User: The target is a GNAT-like C-terminal domain-containing protein from Schleiferilactobacillus, possibly just one domain of it. Its sequence is MLTLVNMPPQAQEQIRNQKISFSQWQHCLTNSPKQFIAQLLADPALALTVLSRLAAEDDAYFPAHGLSQQVYIDSYRDLTIWAEDHHAKTGVWGITEVPWLTLTLQHKLFRLGRLQFEPLPSSPDPRLPQAAENWLNVHIPADGPLLAADCDASFQRAQAYFHQRWFCCHSWLLAPALQQLLPATSHIIQFQERFSNVAFFPDDRQAEERIFGGLRDDPGQYPTHTELQRTARRYLLSGQKIGTALGFFHLPA

The starting design is a 90-residue minibinder: MSDDDERELERLLRKFVPARDVGRLIRELKRAMRRKGRDQVYRAMRILAQYNVNFNSEEAEEFIKVFRRYSRRSRFPSHQWDYFYRFLFA

Folding the sequences together gives this model.
């Protein structure tokens, strides 16, 4: 599994060499998820090992629930994404996004092609259309372009598997400010145009974390390696905010 | 943190920990609230788990309102507040 999700060889060696009790960690995840998360947040290297070994033993769940082995692999690509993020920031292999990766281990989050889906048993926000009782919360992995055809295929797959046509998304990718930072032809603008926004959160700094790789108090300290980074930095220096938005999308029959 | 905010935290936390420990717990939470970005939330998760704090949904909402006011508006990504709420109300 780890090779299929492109886990770097050094990280795979670290995972293999660290001694853990698999059964104790599996038991902790099942019976005390708060303690599971808290203990692993305290030790990013241990988190990398525990999350990866539990994920490696989760393969049988997917065919047993009508999901392909490709969905299993895709759903655990976040292990590598966040391990590489930690390594880029600290120089060592570990994971700090423990609450996020625990959702996949709990079978509450699945990647169906380009997008990830989290089935919600009730509306996460009263500003969403009240006629819809069940929702699919949409998440966007940071590992490729948001090609329109790939996103459309993901929504169709999610509807087919979950039998649900109501999607919600709370993301920087829905922020109206992006229309001033990106061309109208960009994949991000095409993605956001699917949604009807019901709330805006200008003080939410998710966009800064995603665009720049981490938060800074002074926008002048942000990196400018990409055109989006340069444009976003200028926008922030002018006193403007990017924020996030909450939106919904109803997949037509 | 305002005096009203600290009193509200004390009221909530006293349900779960002895009065002797509440002061220490609040001091640790105050230090977490001064951290930046997601470290604020993740450190608070560790502290609350150490003290075995298990809010119901109403208590979790009250706690998050206070925590957000102290943590300043522009310092946290939205998805981490959702994880925080789910953690508090598990």
């Amino acid at each position: 599994m780890l090779t299929l999700v492109n886990m770097p060889p050094q990280a795979q060696e670290q995972i293999r060499n660290q001694k853990i009790s698999f059964s104790q960690w599996q038991h902790c995840l099942t019976n005390s998820p708060k303690q599971f998360i808290a203990q692993l947040l305290a030790d990013p290297a241990l988190a990398l090992t525990v999350l990866s070994r539990l994920a490696a033993e989760d393969d049988a769940y997917f065919p047993a629930h009508g999901l392909s082995q490709q969905v299993y692999i895709d759903s655990y690509r976040d292990l590598t994404i966040w391990a590489e993020d930690h390594h880029a920031k600290t120089g060592v292999w570990g994971i700090t996004e423990v609450p996020w990766l625990t959702l996949t281990l709990q079978h509450k989050l699945f990647r169906l092609g380009r997008l990830q889906f989290e089935p919600l048993p009730s509306s996460p926000d009263p500003r969403l259309p009240q006629a819809a009782e069940n929702w699919l919360n949409v998440h966007i992995p940071a590992d490729g372009p948001l090609l329109a055809a790939d996103c459309d295929a993901s929504f169709q797959r999610a509807q087919a598997y979950f039998h649900q046509r109501w999607f919600c998304c709370h993301s920087w990718l829905l922020a109206p400010a992006l229309q001033q930072l990106l061309p109208a032809t960009s994949h991000i603008i095409q993605f956001q145009e699917r949604f009807s926004n019901v709330a805006f959160f200008p003080d939410d700094r998710q966009a800064e974390e995603r665009i720049f790789g981490g938060l800074r108090d002074d926008p002048g300290q942000y990196p400018t390696h990409t055109e989006l980074q340069r444009t976003a930095r200028r926008y922030l220096l002018s006193g403007q905010k990017i924020g996030t938005a909450l939106g919904f999308f109803h997949l037509p029959a | 943190m305002s005096d009203d905010d600290e009193r509200e935290l004390e009221r909530l936390l006293r349900k779960f920990v002895p009065a002797r420990d509440v002061g220490r717990l609040i001091r640790e939470l105050k230090r977490a609230m001064r951290r930046k970005g997601r470290d604020q939330v993740y450190r608070a998760m560790r502290i609350l788990a150490q003290y075995n704090v298990n809010f119901n949904s109403e208590e979790a909402e009250e706690f998050i309102k206070v925590f957000r006011r102290y943590s300043r508006r522009s310092r946290f990504p939205s998805h981490q507040w959702d994880y925080f709420y789910r953690f508090l109300f598990a």

What is the site like?

Expert: It combines nonpolar target residues, including I37, L41, P99 and W100, with charged ones such as K34, E97, E118 and the stretch from D203 to R210. All structures and binding changes here are computed by a model, not measured.

User: In the binder's third helix, R38 forms salt bridges with target E97 and E209, and R46 rests against target A38, L41 and A42. Does R38N/R46N enhance binding?

Expert: No, it reduces predicted binding, and the mutant has no reliable placement. Asparagine probably lacks the charge and reach for those contacts.

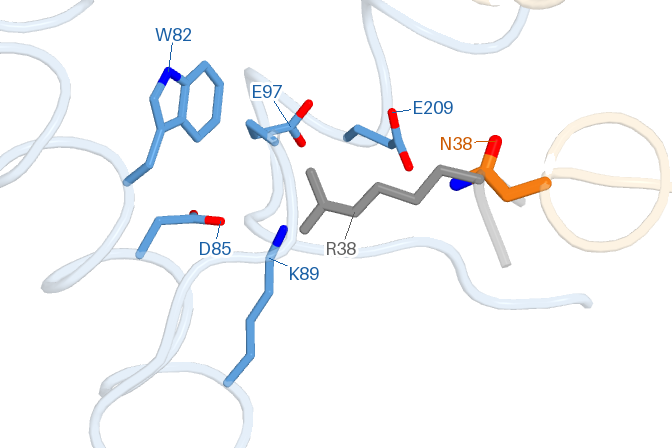
R38N near target D85, K89, E97 and E209, with the old side chain gray, the new one orange and target residues blue. In every panel, a dashed line is a polar contact in that particular model; some don't hold up in repeat predictions, and the text doesn't count them.

User: Binder A49 hydrogen-bonds through its backbone to target Q35, P77 lies against target Q206, and R86 pairs with target E118. Is binding preserved in A49V/P77S/R86E?

Expert: No, it's predicted to fall sharply. The pose is uncertain, but turning a salt bridge into two facing acids is one plausible cause.

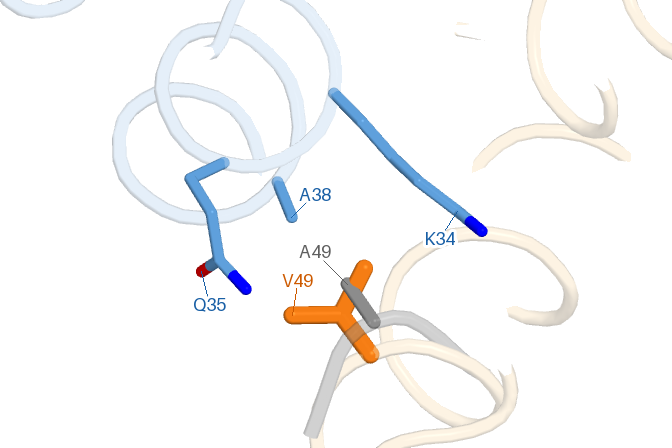
A49V beside target K34, Q35 and A38.

User: A49L/R73Y changes that same alanine and a binder loop arginine with no steady contact. Is it affinity-enhancing or affinity-reducing?

Expert: It's expected to be strongly reducing, with no dependable pose. Both valine and leucine appear in weaker mutants, so binder position 49 may have little room.

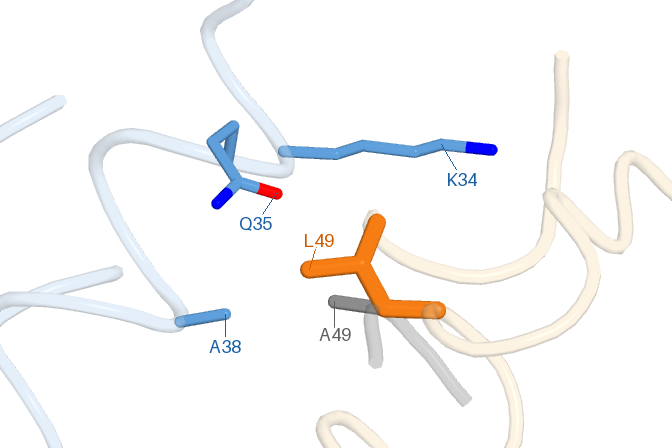
A49L beside target K34, Q35 and A38.

User: Binder Y42 touches target L41 and P99 and hydrogen-bonds to E97. Should I expect Y42L/R46W/P77K, which also alters the contacts with target A42 and Q206, to leave binding intact or change it?

Expert: Expect a large change for the worse. The model cannot settle on a placement. Losing the tyrosine hydroxyl or adding tryptophan's bulk could be responsible.

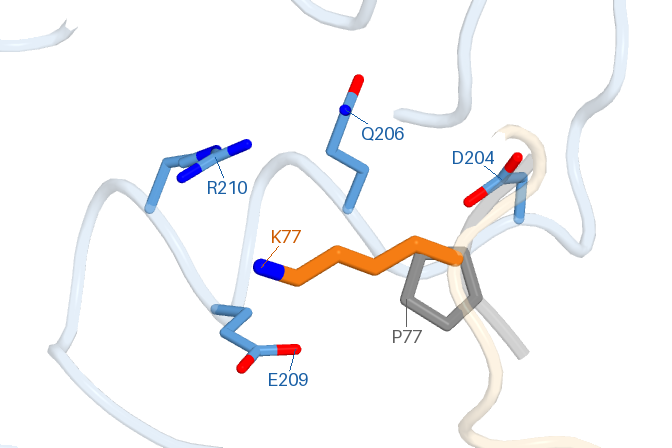
P77K near target D204, Q206, E209 and R210.

User: In the binder's fifth helix, Y83 sits on target P99 and W100, and F87 on target K34 and I37. Does Y83I/F87E enhance binding?

Expert: No, modelled binding drops steeply and the pose is unresolved. Removing both rings and bringing a charge to a largely nonpolar patch is probably costly.

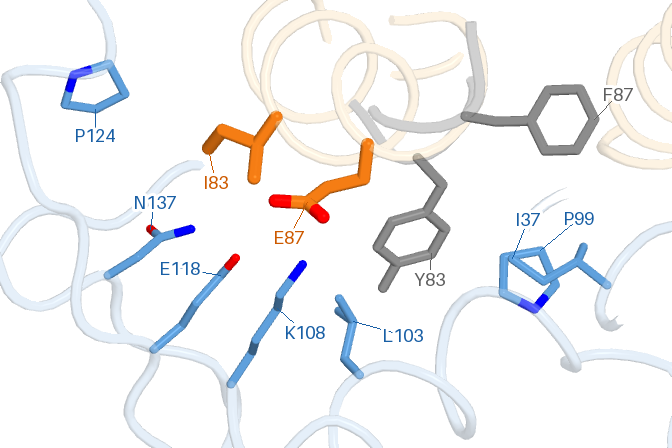
Y83I/F87E laid onto the earlier design's pose, near target I37, P99, L103 and K108.

User: Binder loop residues N52 and R75 only graze the target, while H79 hydrogen-bonds to target Q206. Is binding preserved in N52D/R75N/H79D?

Expert: It's predicted to be preserved and improved, making this the running best. Binder D79 forms a salt bridge with target R210, and binder V53 gains a backbone hydrogen bond to target K34. D52 and N75 remain marginal. The new charge pair may help, though it isn't tested alone.

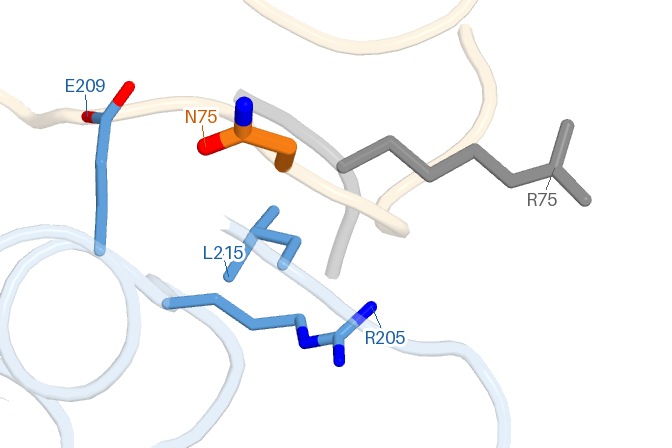
R75N near target R205, E209 and L215.

User: In that design, binder S57 has no steady contact and P77 just brushes target D204 and E209. Is S57K/P77T affinity-enhancing or affinity-reducing?

Expert: It's expected to be enhancing, and becomes the running best. Binder T77 settles against target R205 and Q206, while neighboring F76 meets target D203 and D204 and makes a backbone-to-backbone hydrogen bond with R205. Replacing proline may let the loop fit closer, though binder K57 could contribute without touching the target.

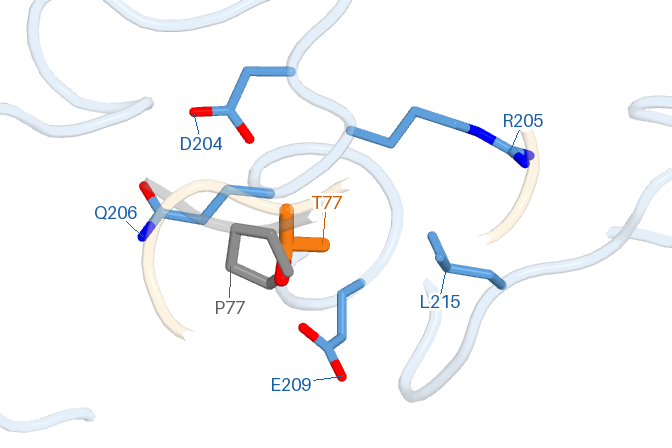
P77T near target D204, R205, Q206 and E209.

User: Binder R38 now pairs with target D85 and E97 but lies near positive K89. Binder D3, R69 and A90 make no lasting contacts. Should I expect D3E/R38K/R69E/A90L to leave binding intact or change it?

Expert: Expect a change for the better, so all four carry forward. Binder K38 keeps the E97 bridge, and L90 rests on target P33 and K34, with a backbone hydrogen bond to K34. Binder K36 pairs with target D217 and R86 reaches target L103, though D79 loses a hydrogen bond to target Q206. E3 and E69 stay clear. Extra nonpolar contact and less repulsion from K89 may both help.

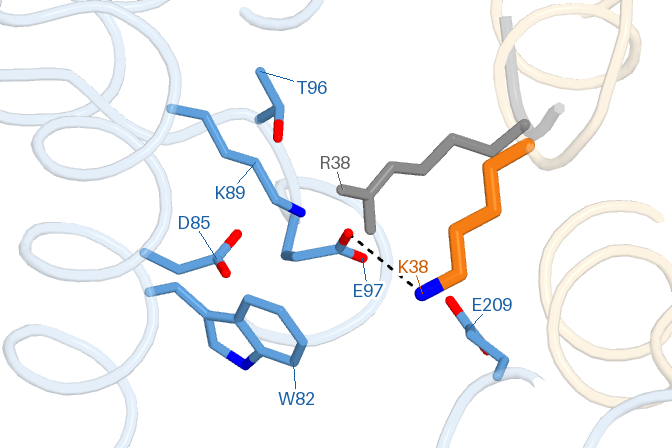
R38K near target D85, K89, E97 and E209.

User: Binder T77 lies on target R205 and Q206, Y83 on P99 and W100, and F87 on K34 and I37. Does T77S/Y83I/F87L enhance binding?

Expert: No, predicted binding is far weaker. Binder S77 only skims the target. I83 keeps its partners, but L87 trades target K34 for P99, and binder L90 loses its hydrogen bond. The smaller side chains probably fill the surface less well.

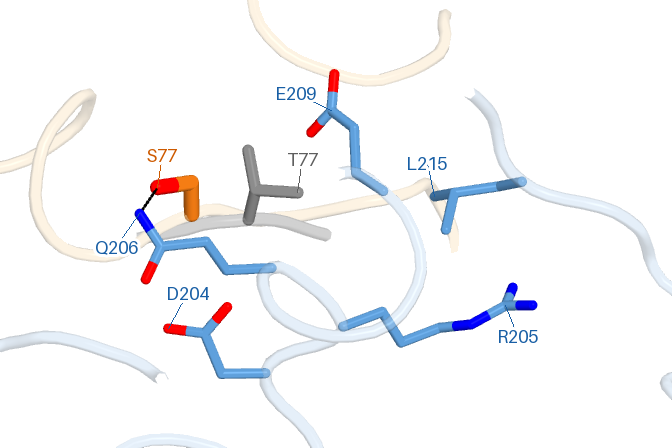
T77S near target D204, R205, Q206 and E209.

User: Binder R46 touches target L41 and A42, and loop residue N54 hydrogen-bonds to target K34. Is binding preserved in R46K/N54E?

Expert: No, the model has it reduced. Binder K46 contacts target A38, L41 and A42, and E54 forms a salt bridge with K34, but binder F76 loses its backbone bond to target R205. That distant loss might outweigh the new pair.

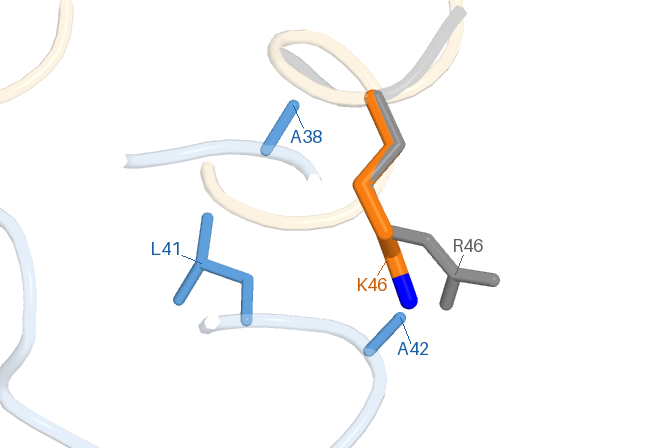
R46K beside target A38, L41 and A42.

User: Binder K36, in a loop, pairs with target D217, while F67 in the fourth helix has no steady contact. Is K36R/F67L affinity-enhancing or affinity-reducing?

Expert: It's expected to be enhancing, and is the new running best. Binder R36 gives up the salt bridge and only grazes target L215, while L67 stays off the interface. The contacts don't explain the gain.

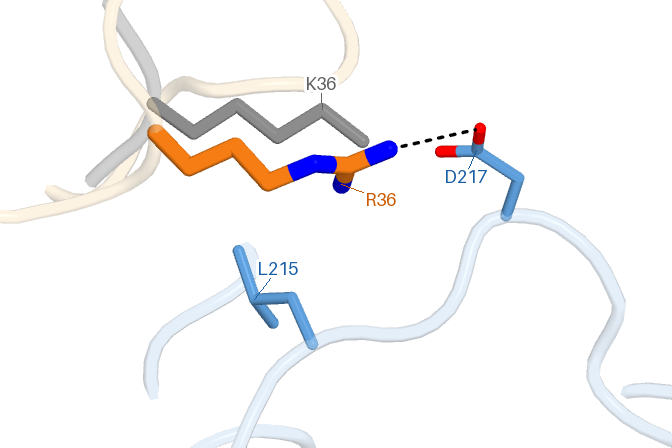
K36R near target L215 and D217.

User: Binder S74 makes a backbone hydrogen bond to target R205, F87 covers target K34 and I37, and L90 touches those two and P33. Should I expect S74R/F87I/L90K to leave binding intact or change it?

Expert: Expect it to become much worse. Binder R74 keeps the backbone bond, but I87 holds only I37, and K90 scarcely reaches K34. Lost packing and a positive charge near the target's lysine are likely reasons.

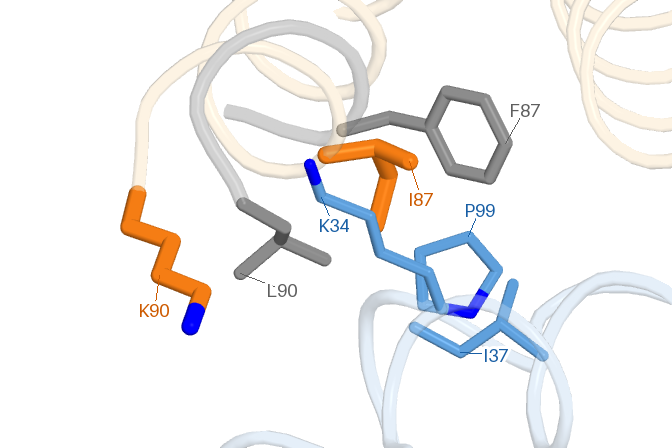
F87I/L90K near target K34, I37 and P99, with the old binder laid onto the new pose.

User: Binder S78 hydrogen-bonds to target D204 through both backbone and side chain. Does K57A/S78L/F87L, which also replaces the noncontacting lysine and the ring on target I37, enhance binding?

Expert: No, predicted binding falls greatly, with no trustworthy pose. Leucine cannot supply serine's hydroxyl bond, though losing binder F87 may matter as much.

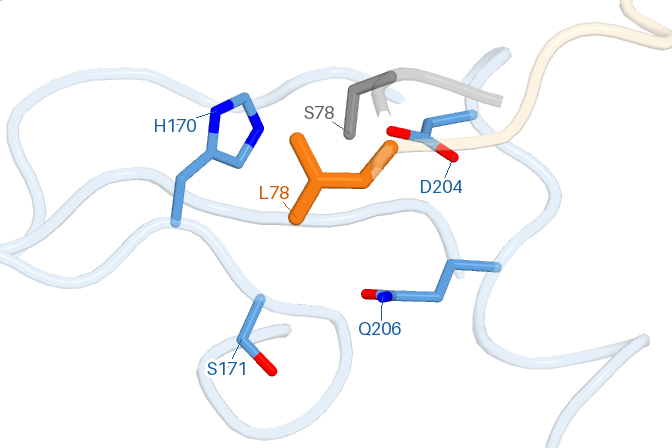
S78L near target H170, S171, D204 and Q206.

User: Binder Y42 and M45 share target L41 and P99, and Y42 also bonds to E97. Is binding preserved in Y42T/M45W?

Expert: No, it's heavily reduced in the prediction. Binder T42 retains only L41. W45 spreads across target K34, I37, A38 and L41 but leaves P99, and binder F76 lifts off target D203 and D204. The bulky ring may shift the binder while threonine falls short of E97.

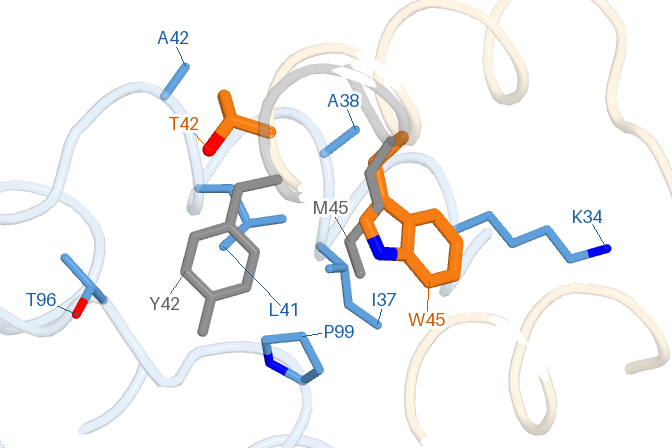
Y42T/M45W near target K34, I37, A38, L41 and P99.

User: Neither binder R35, in a loop, nor F84, in the fifth helix, steadily touches the target. Is R35S/F84I affinity-enhancing or affinity-reducing?

Expert: It's expected to be sharply reducing. Binder S35 gains a backbone hydrogen bond to target R205, but binder S74 loses its own, and F76 leaves target D203 and D204. The original residues may support the binder's shape from behind the interface.

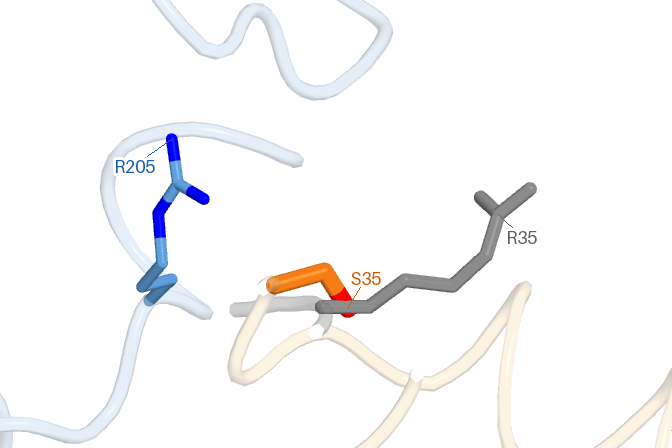
R35S near target R205, with the old binder laid onto the new pose.

User: Which design is best overall?

Expert: The one reached with K36R/F67L, which also carries D3E/R38K/N52D/S57K/R69E/R75N/P77T/H79D/A90L. It has a confidently modelled interface and is predicted to bind far better than the start. Its sequence is MSEDDERELERLLRKFVPARDVGRLIRELKRAMRRRGKDQVYRAMRILAQYDVNFNKEEAEEFIKVLREYSRRSNFTSDQWDYFYRFLFL

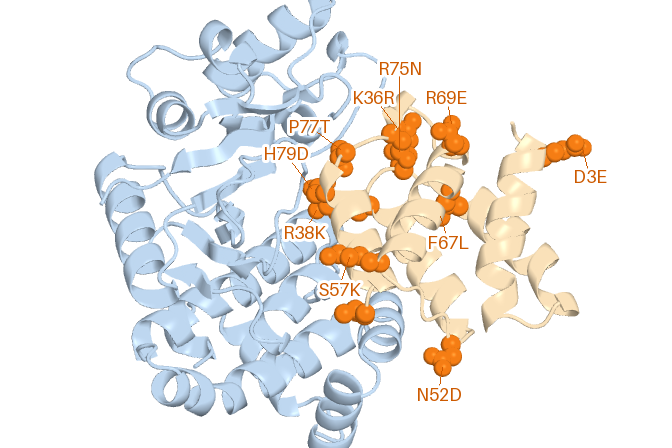
The final complex, with the target pale blue, the binder pale orange and side chains that differ from the start as orange spheres.

User: What does this target want from a binder?

Expert: Substitutions came in groups, so individual roles are inferred. The predictions favor covering the target's P33, K34, I37, L41, P99 and W100 with aromatic binder residues Y42, Y83 and F87, flexible M45 and nonpolar L90. They also favor arginine at binder position 46 and a small alanine at 49.

Around that patch, they favor complementary charges: binder K38 for target E97, R86 for E118 and D79 for R210. Along target D203 to Q206, they favor a close fit from binder S74, F76 and T77, with a small hydroxyl side chain at 78.

They argue against replacing those aromatic rings, especially binder F87, adding bulk at 45, 49 or 78, or placing an acid at 86 or 87 or a lysine at 90. Even changing noncontacting binder residues, as in R35S/F84I, can be costly in the model, and a new salt bridge alone doesn't guarantee a predicted gain.